# Stepwise changes to a minibinder against a *Labilibaculum* prealbumin-like domain

The target was a prealbumin-like fold domain-containing protein from *Labilibaculum*.

Target sequence: MKNYFLLIAFVLLLGSCTKTEHISNSPELEIFVTDANDNAIAEASISLYNNRDDWDERTNKIDSLLTDQNGYAIFKELNELQYFVFVEKDTLSNSYGVIGVKDSLQNDEIRSLHIQIQYIQ

Starting binder sequence: QLRKYSFELNFLPGSNPASRQAYDDFRARLRSLSGDTDDPAEAAERMTAGEIERIREDFSSRGPSGQFLAEYFERAAQ

The two are predicted to dock like this:
């Protein structure tokens, strides 16, 4: 009587088929930086924070990158969180305007965000 | 495991008028060709390859903001 082993074999285990079929990619956030005259800004410093208070205080920075020669940076292997973004180059920053994503990032998502920096008196 | 490109079509306060116009035109173009959506991926599914290429070409000539929109749309349309 080997029937039982056979059955399991198909298994089902099959169920097995369910196990690793779906692999989620961590969220990514692409940032494009321009100034108020629509010039792309290279070597702007971009810093990520997990909440508005940390953004305000510049504490507990999650990660940081510089924009490339075309004004782009991409953060990879992020979490499904809402990120706040501080961008600075010389005397320009995003203290007003867009300061982060509208909601939490999701796995398998690449979110693109255009941030304008300007002089803040 | 396909990645979904998403784009926050935010209006930037104090933006250069040409940059603002590029964003407004882009959203209007997507709604016009897709029937009612601003979502680039959904809009692209309802467009021909020629329509997609015309958008890419048109917006690539509209400065850095236009190039950003054109590149993003191209990725979302894949």

All structures and outcomes described here were computational predictions, and none was tested experimentally.

## Step 1: Leu12→Ala

Binder Leu12, in a loop, lay against target His114. Shortening it to alanine was predicted to be neutral. Ala12 made no lasting contact, and binder Pro13 lost its backbone hydrogen bond to target Gln116, suggesting that both interactions were dispensable. The parent sequence remained the starting design.

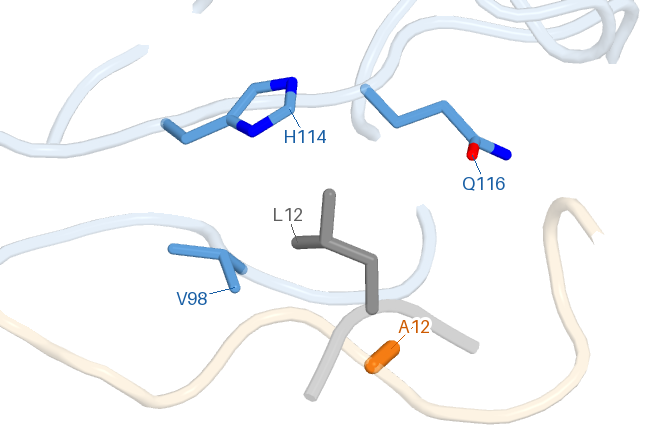
Leu12→Ala, with the old side chain in gray, the new in orange, and target Val98, His114 and Gln116 in blue. These views use one predicted model apiece and draw its polar contacts as dashes; only those that persist from model to model count as bonds in the text.

## Step 2: Tyr5→Asp

In the binder's first strand, Tyr5 rested on target Ile110. Aspartate here was expected to reduce affinity and was not kept. It only grazed Ile110, the binder shifted, and binder Phe7, Pro13 and Asn16 lost contacts. A short, charged side chain probably covered the hydrophobic isoleucine poorly.

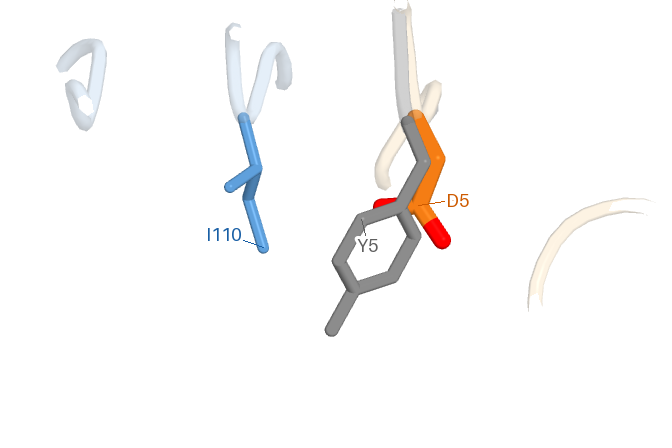
Tyr5→Asp beside target Ile110.

## Step 3: Glu8→Tyr

Binder Glu8, just beyond that strand, contacted target Val101, Lys102, Arg111 and Leu113, forming a salt bridge with Arg111 and a hydrogen bond to the Lys102 backbone. The tyrosine variant was predicted to bind worse. It still touched Lys102 and Leu113 and kept backbone pairing with target Ser112, but lost both polar side-chain interactions, which likely explained the decline.

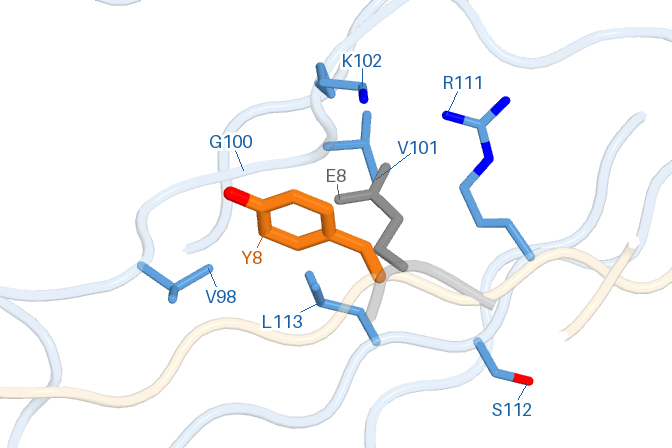
Glu8→Tyr among target Val101, Lys102, Arg111, Ser112 and Leu113.

## Step 4: Phe68→Leu

From the binder's fourth helix, Phe68 nestled against target Phe32, Tyr72, Ser112 and His114. Leucine was predicted to be strongly deleterious. The variant could not be placed reliably on the target, so its contacts were unknown; plausibly, this largely aromatic patch required a broad, flat ring.

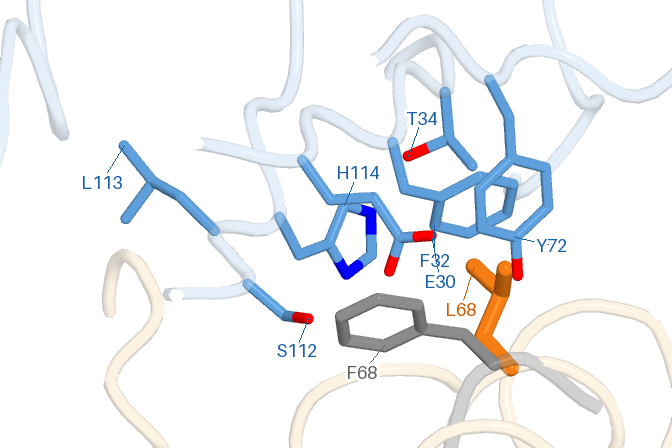
Phe68→Leu, with the variant superimposed on the earlier pose, near target Phe32, Tyr72, Ser112 and His114.

## Step 5: Glu8→Asp

This change shortened the binder glutamate that bridged to target Arg111, near the like-charged target Asp103. Affinity was expected to stay about the same, and Glu8 was retained. Aspartate preserved the salt bridge and the bond to the target Lys102 backbone, though it no longer reached Val101. Together with the tyrosine result, this suggested that the carboxylate mattered more than its reach.

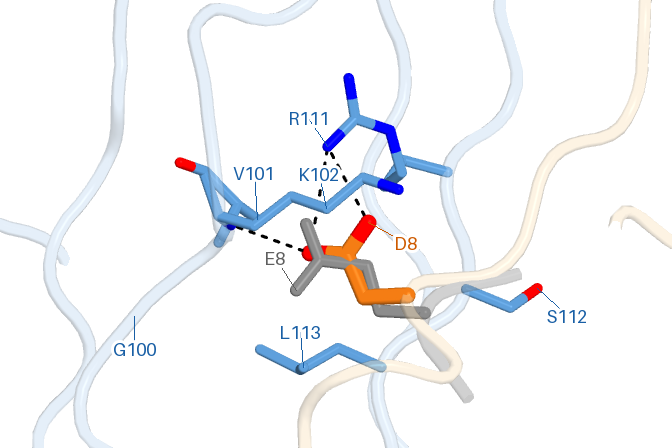
Glu8→Asp near target Val101, Lys102, Arg111 and Leu113.

## Step 6: Pro64→Asn

Binder Pro64, early in the fourth helix, leaned on target Asp38. Asparagine was expected to enhance affinity, and this variant became the parent sequence. Asn64 contacted target Phe32 and made two hydrogen bonds with target Asp38, one from its own backbone and one to the target's. Proline has neither a backbone NH nor a polar side chain, which probably accounted for the gain. Further along, binder Tyr72 gained contacts with target Glu30 and Tyr72, while binder Phe68 and Glu71 lost theirs with that target tyrosine.

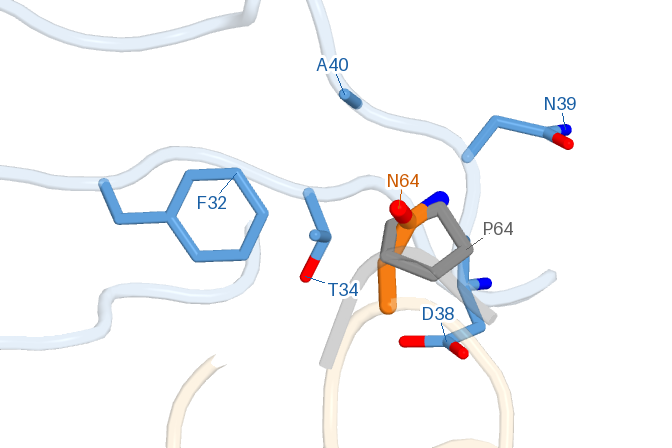
Pro64→Asn beside target Phe32, Asp38 and Asn39.

## Step 7: Ser6→Arg

Binder Ser6 paired through its backbone with target Ile110 and Ser112 and hydrogen-bonded to target Glu109. With arginine, the design was predicted to bind worse. The pairing survived and salt bridges formed with target Asp103 and Glu109, but the new charge also approached target Lys102 and Arg111. Repulsion may have outweighed the added attraction.

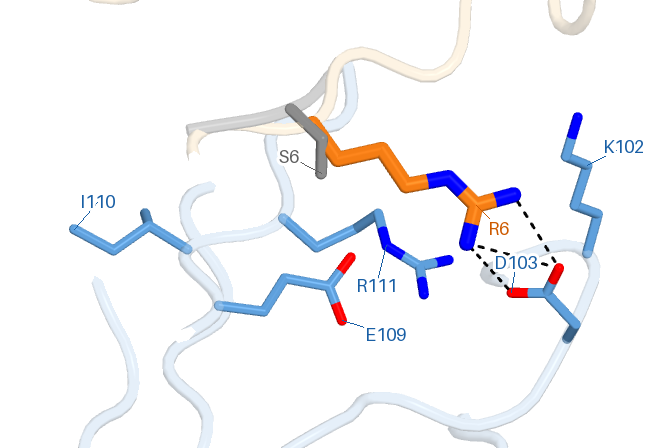
Ser6→Arg among target Lys102, Asp103, Glu109 and Arg111.

## Step 8: Tyr72→Arg

The binder's Tyr72, in the fourth helix, hydrogen-bonded to target Glu30 and also touched target Tyr72 and Ser112. Arginine was predicted to be highly beneficial and entered the parent sequence. It formed a salt bridge with Glu30 and a hydrogen bond with Ser112 while still lying against the target tyrosine. Binder Phe68 regained contact with that tyrosine, and binder Arg75 also bonded to Ser112. A long cationic donor evidently suited this acidic, polar site.

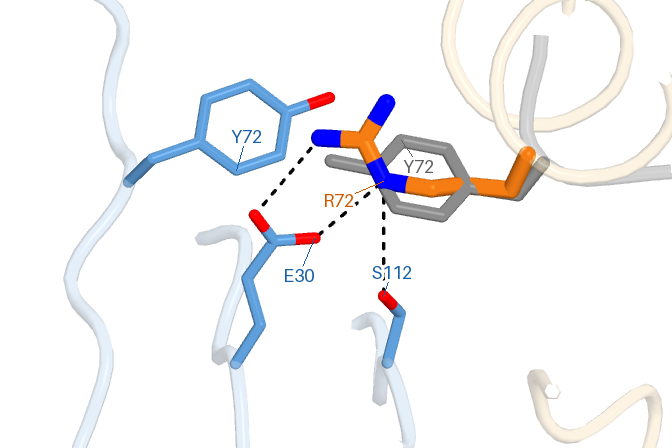
Binder Tyr72→Arg facing target Glu30, Tyr72 and Ser112.

## Step 9: Arg72→Phe

Binder Arg72, which engaged target Glu30, Tyr72 and Ser112, was next exchanged for phenylalanine. This was expected to reduce affinity sharply, so arginine stayed. The ring touched only Ser112, and binder Arg75 lost its hydrogen bond there. Charge and hydrogen bonding, more than bulk, thus appeared to make this position productive.

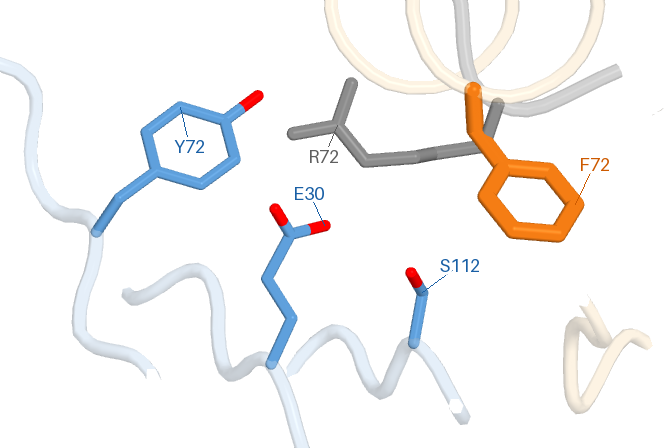
Binder Arg72→Phe facing target Glu30, Tyr72 and Ser112.

## Step 10: Asn10→Gly

The binder's loop residue Asn10 merely brushed target Val98, Lys102 and Leu113. Removing its side chain was predicted to be neutral and was not adopted. Gly10 had no persistent contact, and although binder Arg72 gained a hydrogen bond to target Tyr72, the asparagine seemed to have contributed little.

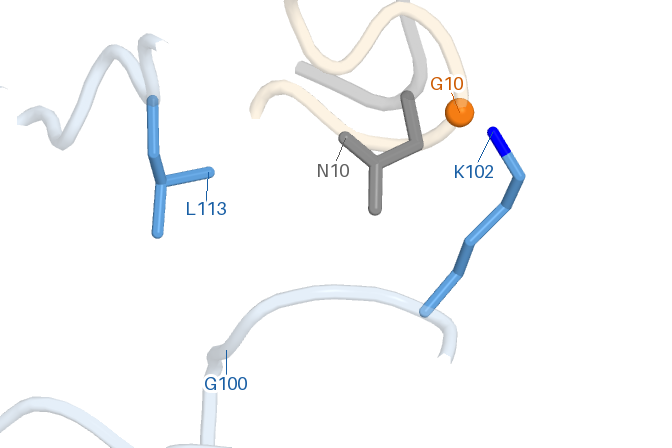
Asn10→Gly near target Gly100, Lys102 and Leu113.

## Step 11: Phe11→Trp

In the same binder loop, Phe11 lay across target His114 and Gln116. Tryptophan was expected to leave affinity essentially unchanged. The larger ring gave up both contacts and only skimmed target Val98, implying that this packing was not essential. The parent sequence kept Phe11.

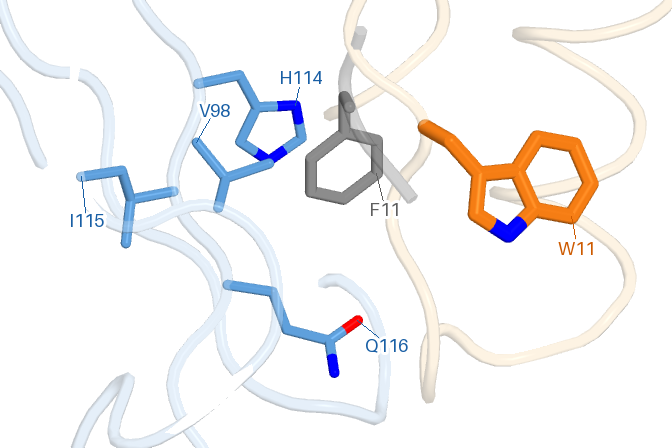
Phe11→Trp near target Val98, His114 and Gln116.

## Step 12: Asp38→Arg

The binder's own Asp38 sat in a loop without stable target contact. Reversing its charge was predicted to be neutral, and the change was dropped. Arginine likewise stayed clear of the target, presumably too distant for its charge to matter.

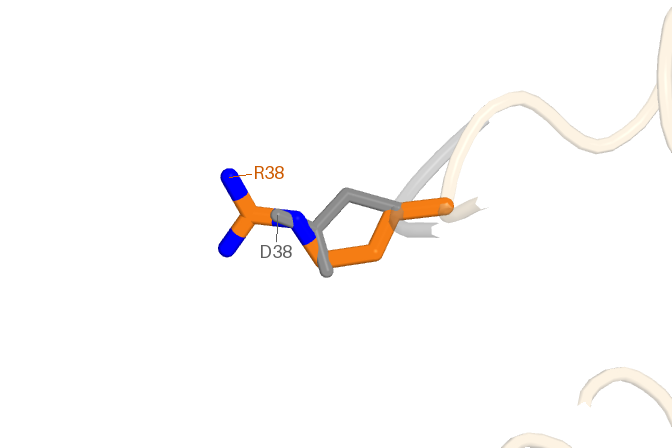
Binder Asp38→Arg, with no target residue near enough to be drawn.

## Step 13: Gly63→Glu

Binder Gly63, in the loop before the fourth helix, lightly touched target Asp38. Glutamate was predicted to be deleterious. Its contact was equally marginal, and binder Asn16 regained contact with target Asn37, so the contacts offered no clear explanation. Repulsion between the acids or loss of glycine's flexibility may have contributed.

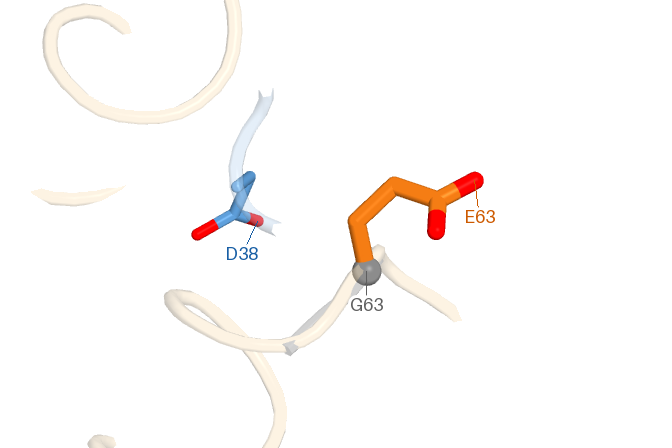
Gly63→Glu beside target Asp38.

## Step 14: Lys4→Arg

Lys4, in the binder's first strand, formed backbone hydrogen bonds with target Asp108 and Ile110. The arginine variant was predicted to bind about equally well and was not carried forward. It kept those bonds and added a salt bridge to target Glu109, which was perhaps too exposed to be worth much.

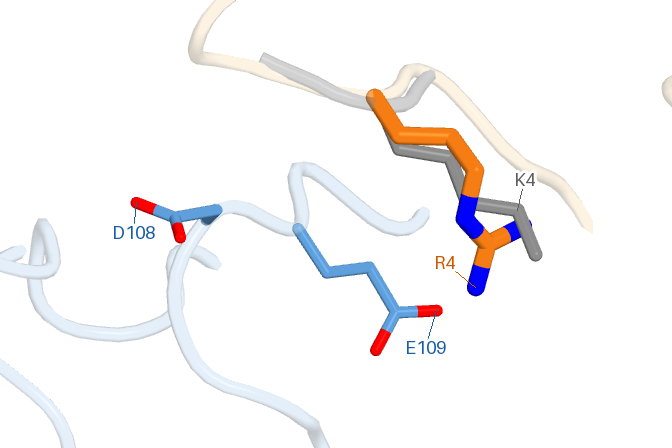
Lys4→Arg beside target Asp108 and Glu109.

## Step 15: Phe11→Ser

Here serine replaced the binder ring that covered target His114 and Gln116. The prediction was again neutral, leaving the parent sequence unaltered. Ser11 made only a glancing contact with target Val98, so the position apparently did not require a large side chain.

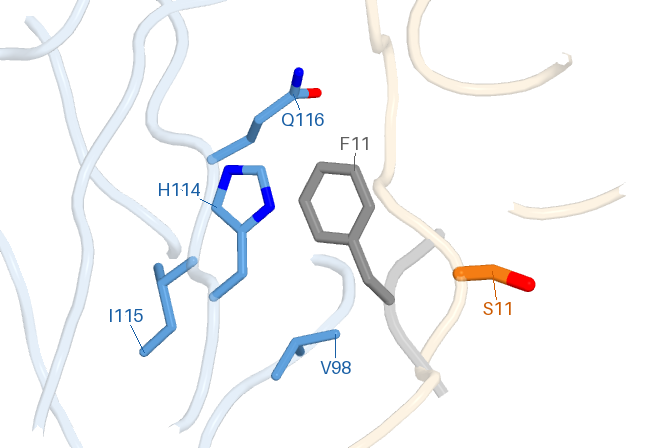
Phe11→Ser near target Val98, His114 and Gln116.

## Step 16: Leu2→Arg

Near the binder's N-terminus, Leu2 scarcely reached target Asp108. Arginine was expected to have no appreciable effect on affinity and was not retained. It remained just as peripheral and formed no salt bridge, consistent with a position at the margin of the interface.

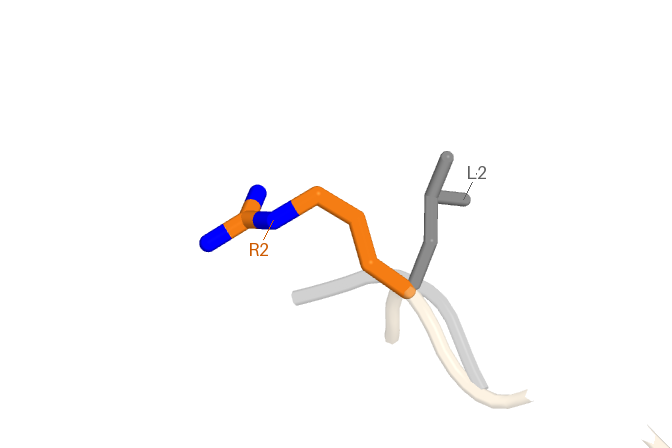
Leu2→Arg, with no target residue within drawing distance.

## Step 17: Phe11→Met

Binder Phe11, still against target His114 and Gln116, was changed to methionine. This too was predicted to be neutral and was set aside. The flexible chain settled on target Val98 and Leu113 instead. Since tryptophan, serine and methionine all fared like phenylalanine, no particular contact here seemed decisive.

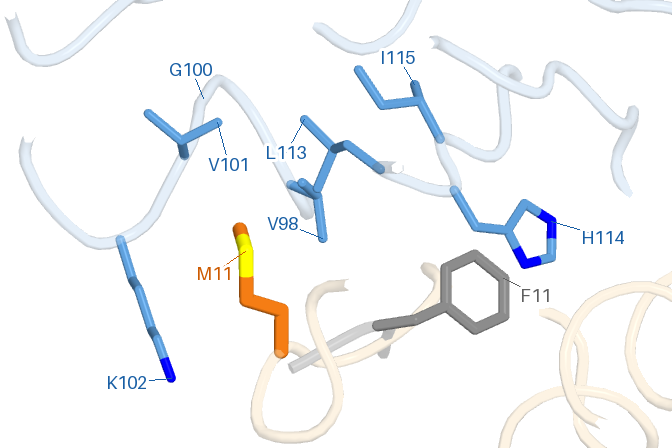
Phe11→Met near target Val98, Leu113 and His114.

## Step 18: Ser15→Gly

Binder Ser15 occupied a loop and had no consistent contact with the target. With glycine, the design was predicted to bind better and became the parent sequence. Gly15 only just reached target Gln116, too little to explain the gain. Added backbone freedom may have helped the loop settle.

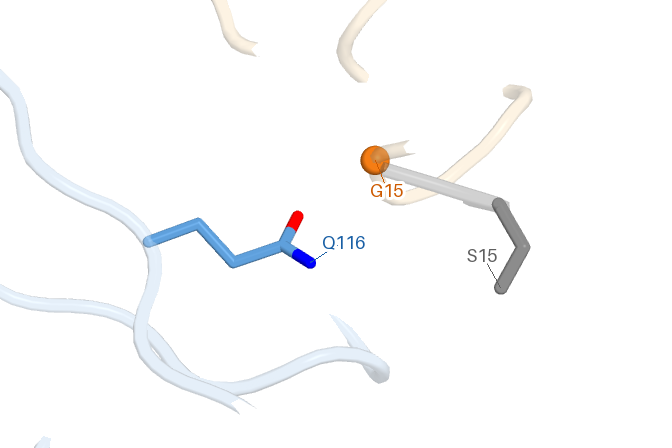
Ser15→Gly near target Gln116, with the earlier binder superimposed on the new pose.

## Step 19: Asn16→Tyr

The neighbouring binder Asn16 hydrogen-bonded to the backbone of target Ala36 and, through its own backbone, to target Gln116. Tyrosine was expected to reduce affinity and was rejected. Both bonds gave way to faint contacts, and binder Phe11 left target His114 and Gln116. The ring probably could not reproduce the compact amide's bonding geometry.

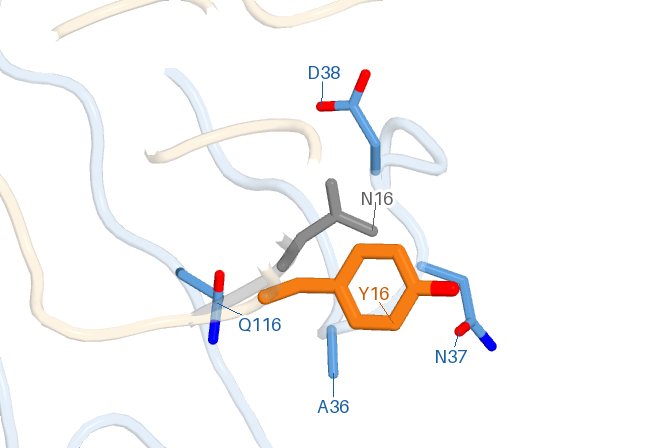
Asn16→Tyr near target Ala36, Asn37, Asp38 and Gln116.

## The resulting design

The best design carried Ser15→Gly + Pro64→Asn + Tyr72→Arg. It was predicted to bind far better than the starting design, with a confidently modelled interface.

Final binder sequence: QLRKYSFELNFLPGGNPASRQAYDDFRARLRSLSGDTDDPAEAAERMTAGEIERIREDFSSRGNSGQFLAERFERAAQ

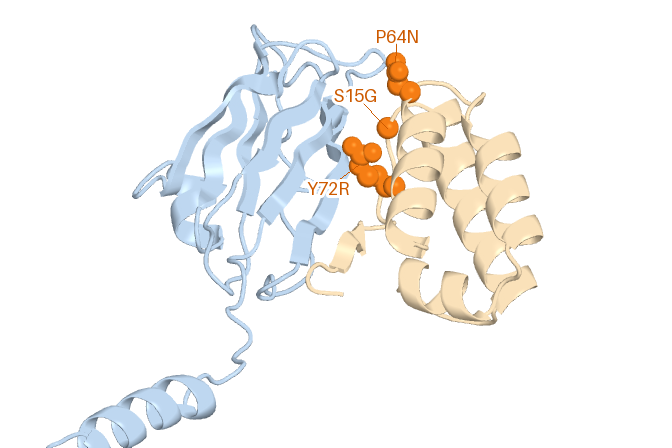
The final complex, with the target in pale blue, the binder in pale orange and the changed side chains as orange spheres.

## What the predictions favored

The predictions favored a binder that paired its first strand with target Asp108, Ile110 and Ser112 and laid its fourth helix across the adjacent surface. Along the strand, they preferred tyrosine at binder position 5 to cover target Ile110, a small polar residue at 6, and either acid at 8 to meet target Arg111. On the helix, they favored asparagine at 64 to bond with target Asp38, phenylalanine at 68 for the patch around target Phe32, and arginine at 72, joining binder Arg75 at target Glu30 and Ser112. In the binder's loop, Gly15 and Asn16 were preferred, whereas positions 2, 4, 10, 11, 12 and 38 tolerated the changes tried.

The costliest predicted changes were leucine at binder position 68 and phenylalanine at 72. The predictions also argued against acids at 5 and 63, arginine at 6, and tyrosine in place of the polar side chains at 8 and 16.